The starting design is a nanobody that rests its CDR1 and CDR3 loops against a largely helical patch of Cmr5, a CRISPR type III-B/RAMP module-associated protein from Methylacidiphilum.

Target: MDNLEILRAKHALKKAEGLKKESVNRLPGLIVSNGLLATLAFVCEEKPEREPLKIAMDAVAEYLSKRNILKDIKENNNAAKEMLHQLITKGSSLDLQQATYETLKYLAYLKRFSEKKSSSS

Starting design: QVQLQESGGGLVQAGGSLRLSCAASGRTFSEYDVGWFRQAPGKEREFVTAISWDGGSTNYADSVKGRFTISRDNAKNTAYLQMNSLKPEDTAVYYCAGLVVLGGRGRRYVLYWGQGTQVTVSS

The two are predicted to dock like this:
Amino acid sequence: MDNLEILRAKHALKKAEGLKKESVNRLPGLIVSNGLLATLAFVCEEKPEREPLKIAMDAVAEYLSKRNILKDIKENNNAAKEMLHQLITKGSSLDLQQATYETLKYLAYLKRFSEKKSSSS
Amino acid sequence: QVQLQESGGGLVQAGGSLRLSCAASGRTFSEYDVGWFRQAPGKEREFVTAISWDGGSTNYADSVKGRFTISRDNAKNTAYLQMNSLKPEDTAVYYCAGLVVLGGRGRRYVLYWGQGTQVTVSS
Repeated sequence: MDNLEILRAKHALKKAEGLKKESVNRLPGLIVSNGLLATLAFVCEEKPEREPLKIAMDAVAEYLSKRNILKDIKENNNAAKEMLHQLITKGSSLDLQQATYETLKYLAYLKRFSEKKSSSS
Repeated sequence: QVQLQESGGGLVQAGGSLRLSCAASGRTFSEYDVGWFRQAPGKEREFVTAISWDGGSTNYADSVKGRFTISRDNAKNTAYLQMNSLKPEDTAVYYCAGLVVLGGRGRRYVLYWGQGTQVTVSS
């Protein structure tokens, strides 16, 4: 049995380096209030103020690909858009529930490691 | 992932017609709704029309109803805007957009914008 907390923590630690604490902190609330799909669509709109949120969701998409919840997500600036595409076109309601659960679990680690980096200044 | 290129803009006299095309490259064009937006000088970009991914549903701004028709040909990865009975107030840059529509009320999220094509309607 894989230790998912270790896998989440390892990936999140690598990705936290370039993330804004304030953006990572907003994502769980957006997902709980509006759902994963609407949150993805919102952060993927091409607006400069949303770019930090999208970058955090790029990290989520890459993690979910390593978990085989999503497939063939490349480490690039399109990962969140690809996540949205896969969930809309090929996801079942169970797949969406799994993706939402795993996103929130991963974001908890991403938030924790982003706060640690910010406090070091 | 999706690149959009508009064509067919130009100068036309009031009462005339134009047909805009939006050619898409990349994957999954048939999996996105397509919209047209326009931006007149000094104004915010505004919604004109949209067509669902399968062509089964269309929506029009009140200002263009009965004059404009949106269509799509998924085999050619192209959407069209037929603009009839053009008025000087239709003068704008017209943008094609790749959309997703979510929620029970159908909120639109624009994921991809085209480069825009100028339409100028002279009196």

All structures here are predicted, and every verdict on binding comes from scoring their interfaces, not from measurement. Residues are numbered sequentially along each chain, not by an antibody scheme.

In CDR1, Arg27 forms a salt bridge with target Glu82, while Thr28 and Glu31 meet target His85. In CDR3, Val100, Leu102 and Tyr109 cover mostly nonpolar surface, and the backbones of Val110 and Leu111 hydrogen-bond to the target. This design is the first current lead. Below, mutated residues are always the binder's, and the partners they touch are the target's.

## Mutant 1

E31Y, L102W and Y109F come together. Glu31 hydrogen-bonds to His85 and touches Thr89, Leu102 rests on Leu37, and Tyr109 lies against Ala41, Phe42 and Glu45. The mutant is inferior by the score. It cannot be placed reliably; perhaps tryptophan crowds a site that fits leucine.

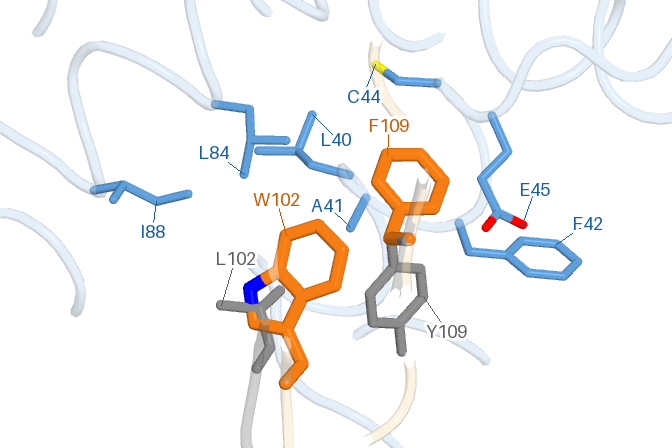
L102W and Y109F overlaid on the earlier pose near target Ala41, Phe42 and Ile88, with old side chains gray, new ones orange and target residues blue. These views use one predicted model apiece and draw its polar contacts as dashes; the text counts only contacts that most of the models share.

## Mutant 2

E31N neutralizes the partner of His85, and Y109V removes the ring beside Phe42. The predicted effect is negative. The binding geometry is uncertain, but valine is plausibly too short to cover the surface that tyrosine spans.

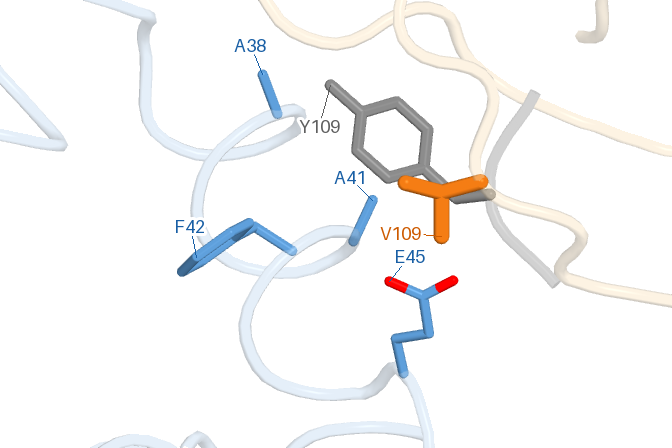
Y109V beside target Ala41, Phe42 and Glu45.

## Mutant 3

V100I and L102I put isoleucine at the contacts with Ile88 and Leu37, respectively. The score is essentially unchanged, and the current lead stays. Ile100 adds Leu84 and Ile102 adds Ala38; binder Arg27 gains target His85, while binder Tyr112 loses target Lys81. Similar aliphatic side chains seem tolerated, though extra contacts need not bring a gain.

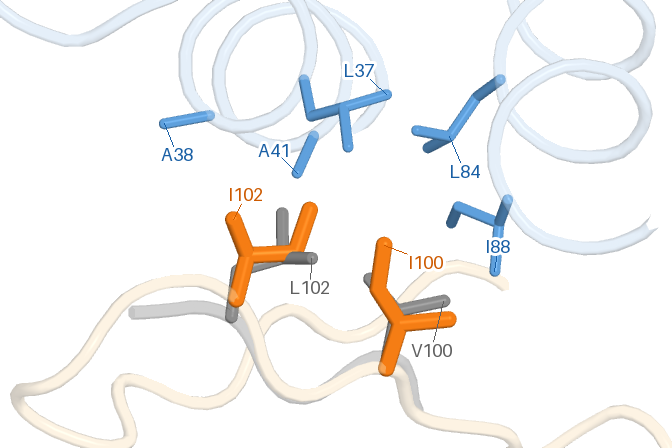
V100I and L102I among target Leu37, Ala38, Leu84 and Ile88.

## Mutant 4

R27L removes the Glu82 salt bridge, R107N removes a positive charge near Arg50, and L111Y enlarges the residue against Leu84. By the score, this is inferior. No dependable arrangement emerges, and the lost bridge or added bulk may outweigh any relief of repulsion.

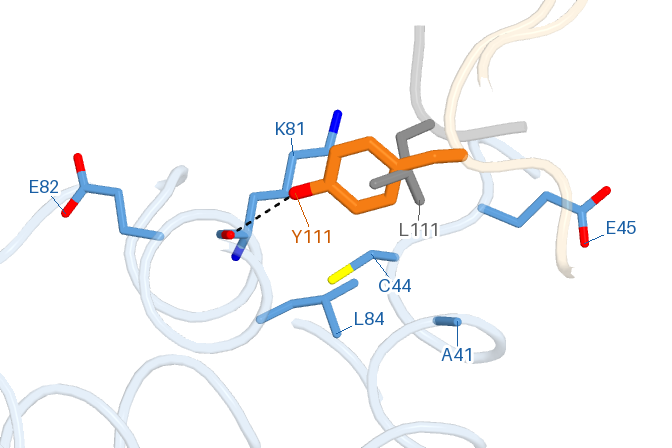
L111Y near target Cys44, Lys81 and Leu84.

## Mutant 5

T28S trims a contact with His85, Y32N replaces a ring that grazes it, and R107K keeps the charge near Arg50. Their predicted effect is negative. The complex is poorly defined, and these modest original contacts do not explain why.

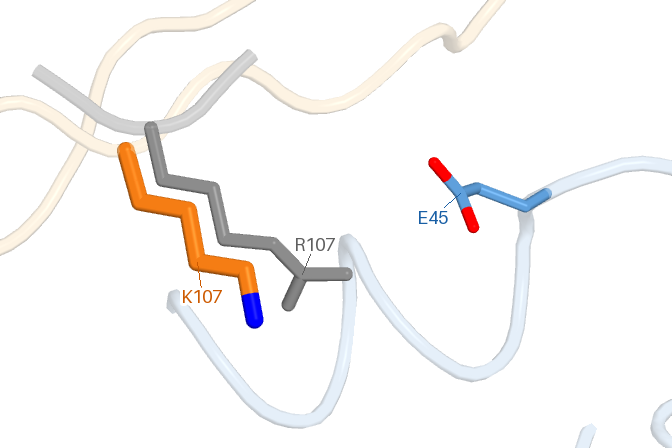
R107K with target Glu45.

## Mutant 6

R27N gives up the bridge to Glu82, while V100Y puts a ring where valine meets Ile88. The pair scores as inferior. Its placement is unclear; tyrosine may be too large where isoleucine fits, or the missing charge may matter.

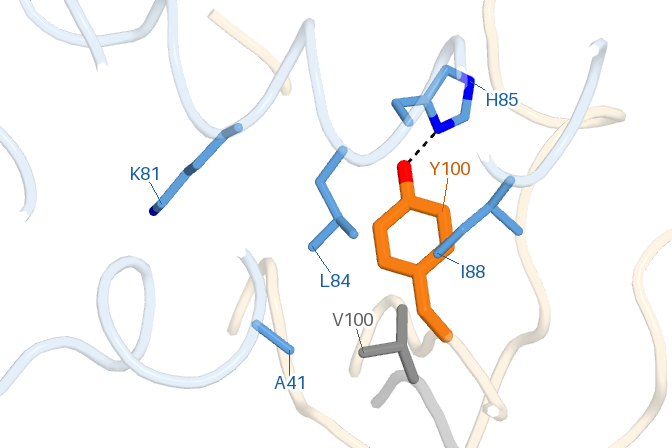
V100Y near target Leu84, His85 and Ile88.

## Mutant 7

R27Q neutralizes the partner of Glu82. V110R and L111E add charges to residues whose backbones bond to Glu45 and Lys81, respectively. A negative effect is predicted, with no trustworthy contacts to inspect. Burying glutamate against nonpolar Leu84 is one possible cost.

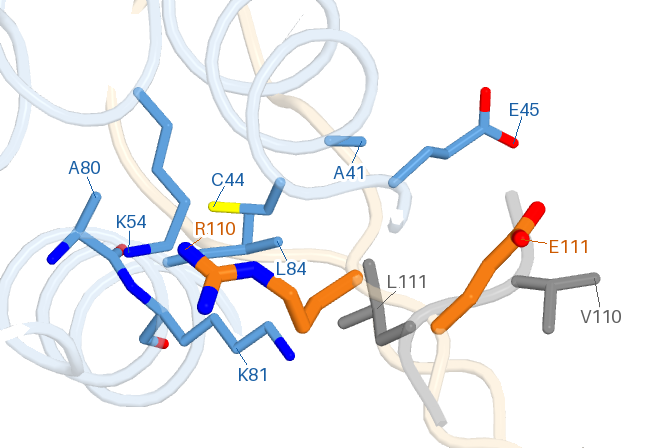
V110R and L111E on the earlier pose, near target Glu45, Lys81 and Leu84.

## Mutant 8

L111V shortens the side chain touching Leu84, and Y112E replaces the ring lying along Lys81. The score marks this mutant as inferior. Although its orientation is unresolved, a potential charge pair with lysine seems not to repay the lost nonpolar surface.

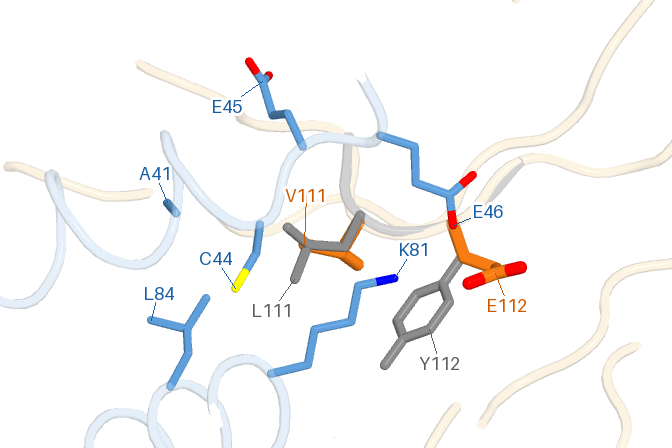
L111V and Y112E on the earlier pose, near target Glu46, Lys81 and Leu84.

## Mutant 9

Y32D changes a marginal neighbor of His85, L102R charges the Leu37 contact, and Y109H puts a smaller, more polar ring by Phe42. The predicted effect is negative. The nanobody finds no convincing position, possibly because polar groups must shed water to meet this greasy patch.

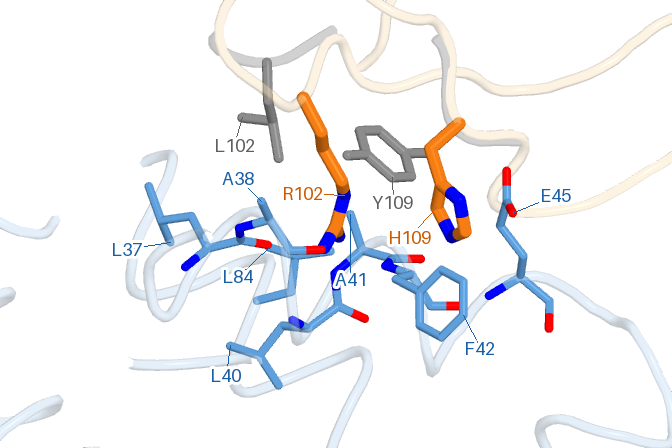
L102R and Y109H on the earlier pose, near target Leu37, Ala41 and Phe42.

## Mutant 10

R27S removes the arginine paired with Glu82, E31R reverses the charge beside His85, and Y112F takes the hydroxyl off the ring on Lys81. This mutant is far superior by the score and becomes the current lead, carrying all three mutations forward.

Ser27 makes no lasting contact, but Arg31 takes over the Glu82 bridge while hydrogen-bonding to His85 and lying against it. Phe112 keeps Lys81. The backbones of binder Val110 and Trp113 now bond to target Glu46, and binder Leu111 leaves target Leu84. Replacing an acid with a base near Glu82 probably helps, although no mutation is tested alone.

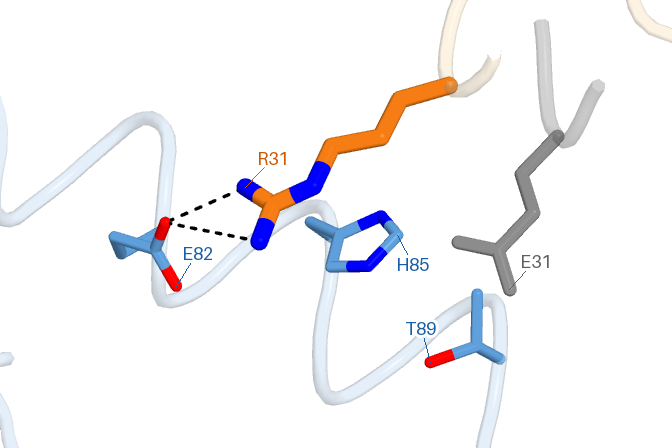
E31R with target Glu82, His85 and Thr89.

## Mutant 11

L102S, V110P and L111M alter CDR3. In the current lead, Leu102 touches Leu37 and Ile88, Val110 pairs backbones with Glu46, and Leu111 contacts Cys44 and Lys81. The predicted effect is strongly negative, and no reliable complex results. Serine offers little nonpolar surface, and proline, rigid and lacking an amide hydrogen, may disrupt the backbone pairing.

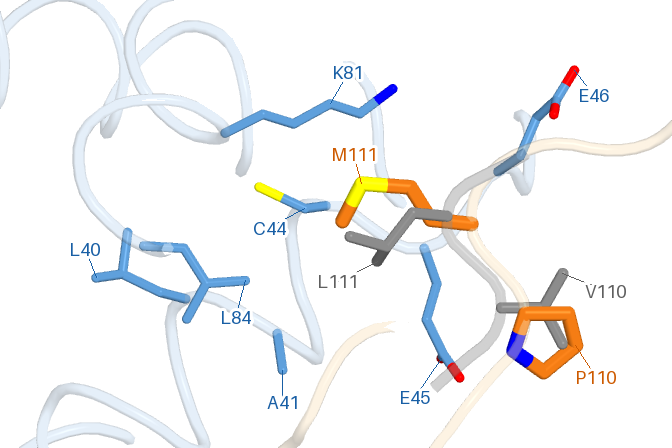
V110P and L111M on the earlier pose, near target Cys44, Glu46 and Lys81.

## Mutant 12

R31K changes the partner of Glu82 and His85, while Y109M and F112N remove the rings on Phe42 and Lys81. The result is far inferior by the score. New contacts cannot be assigned, but a retained positive charge seems insufficient without arginine's hydrogen-bonding head and the two rings.

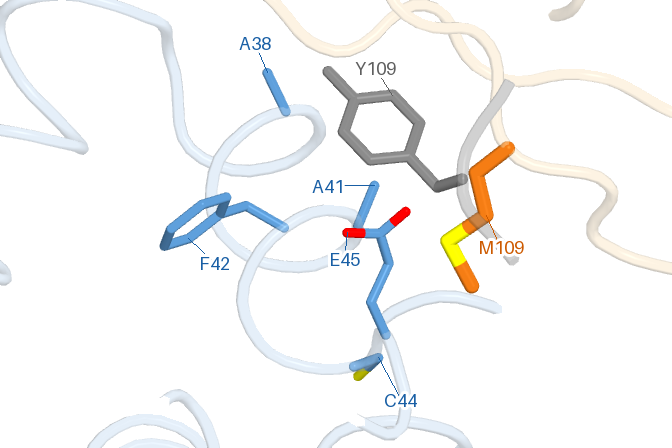
Y109M beside target Ala41, Phe42 and Glu45.

## Mutant 13

R31K, at the Glu82 bridge, is joined by Y109A at the Phe42 patch and L111Y at the Cys44 contact. A large negative effect is predicted, with the geometry left in doubt. Alanine probably leaves the patch uncovered, though either other mutation could contribute.

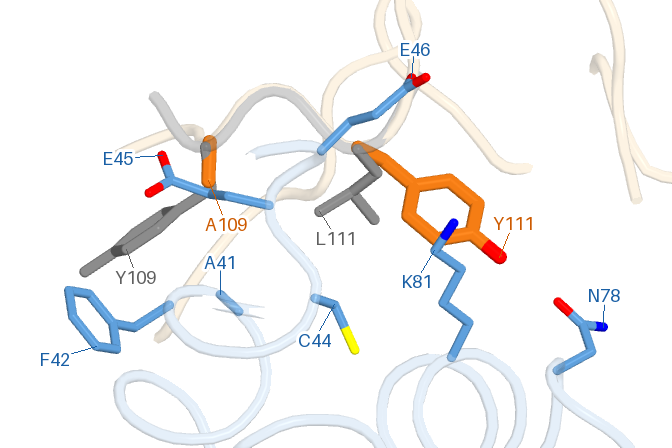
Y109A and L111Y on the earlier pose, near target Phe42, Cys44 and Lys81.

## Mutant 14

S27R and T28I change residues that now lack stable partners, and F112Y restores the hydroxyl on the ring at Lys81. By the score, the mutant is far inferior. It has no well-defined binding mode, and the old contacts offer little explanation for so large a drop.

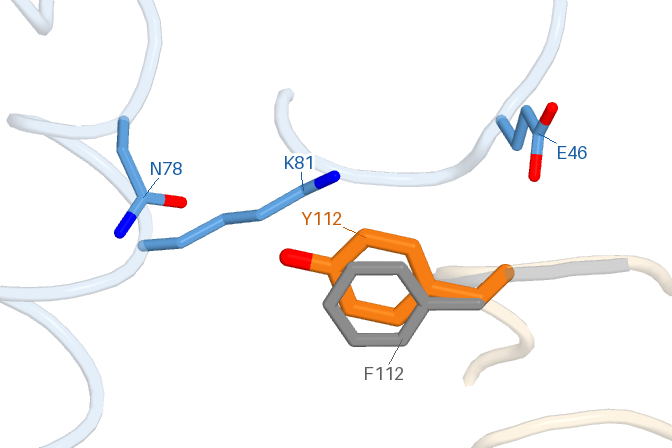
F112Y on the earlier pose, near target Glu46, Asn78 and Lys81.

## Mutant 15

G106L adds a side chain at a position without a lasting contact, and F112Y again modifies the ring on Lys81. The predicted effect is strongly negative. Tyr112 keeps Lys81 and hydrogen-bonds to Asn78, Leu106 finds no steady partner, and the nanobody shifts. Either the hydroxyl or the loss of glycine's flexibility could be responsible; a new hydrogen bond does not guarantee a better interface.

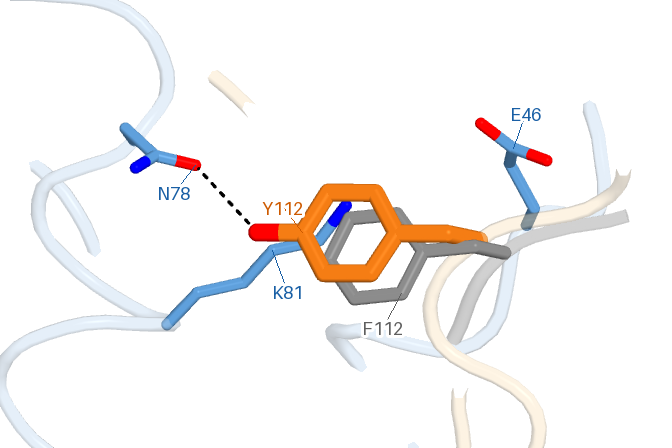
F112Y with target Glu46, Asn78 and Lys81.

## Mutant 16

R31E reverses the charge facing Glu82. V100S changes a residue brushing Ala41 and Leu84, and L102N replaces the contact with Leu37 and Ile88. This combination scores as far inferior. It cannot be positioned with confidence; charge repulsion and lost hydrophobic packing are both likely costs.

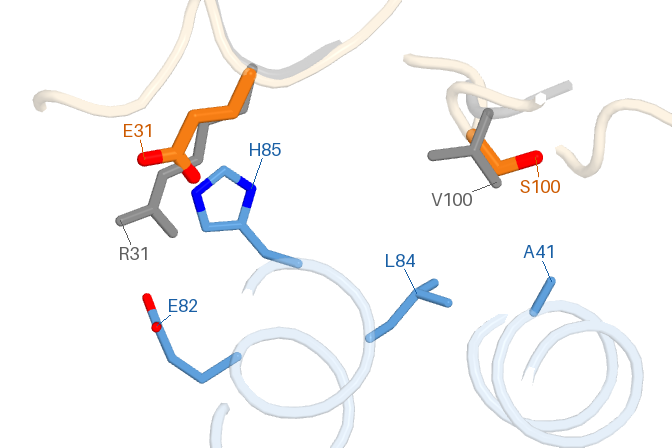
R31E and V100S on the earlier pose, near target Glu82, Leu84 and His85.

## Mutant 17

D33A in CDR1 and W53G in CDR2 shrink residues that have no persistent target contact. The predicted effect is positive, and both mutations enter the current lead. Neither new residue steadily touches the target, so contacts do not explain the gain; an indirect effect on loop shape is possible.

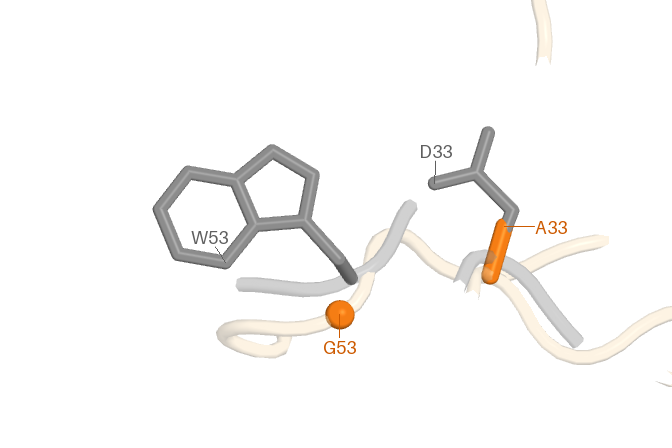
D33A and W53G, with no target residue close enough to draw.

## What the target wants

The best design overall is mutant 17, which carries R27S, E31R, D33A, W53G and Y112F. It is far superior to the start by the score, and its interface is predicted with moderate confidence.

Final design: QVQLQESGGGLVQAGGSLRLSCAASGSTFSRYAVGWFRQAPGKEREFVTAISGDGGSTNYADSVKGRFTISRDNAKNTAYLQMNSLKPEDTAVYYCAGLVVLGGRGRRYVLFWGQGTQVTVSS

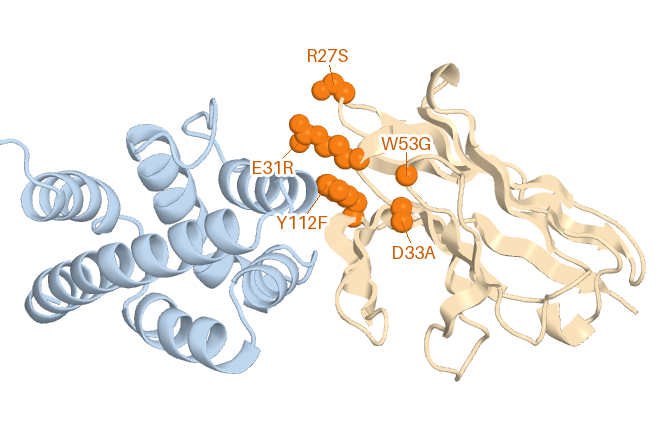
The final complex, with the target pale blue, the binder pale orange and side chains that differ from the start as orange spheres.

The predictions favor arginine at binder position 31, bridging to target Glu82 and resting on His85. In CDR3 they favor an aliphatic residue at 102 against target Leu37 and Ile88, tyrosine at 109 over target Ala41, Phe42 and Glu45, leucine at 111 on target Cys44, and phenylalanine at 112 along target Lys81. Binder Val110 and framework Trp113 add backbone hydrogen bonds to target Glu46, and small residues at binder positions 33 and 53 are favored as a pair.

The predictions disfavor mutants with an acid at 31, polar or bulky residues at 100 and 102, proline at 110, or replacements for Tyr109, Leu111 and Phe112. Because every mutant combines mutations, these preferences at single positions remain inferences.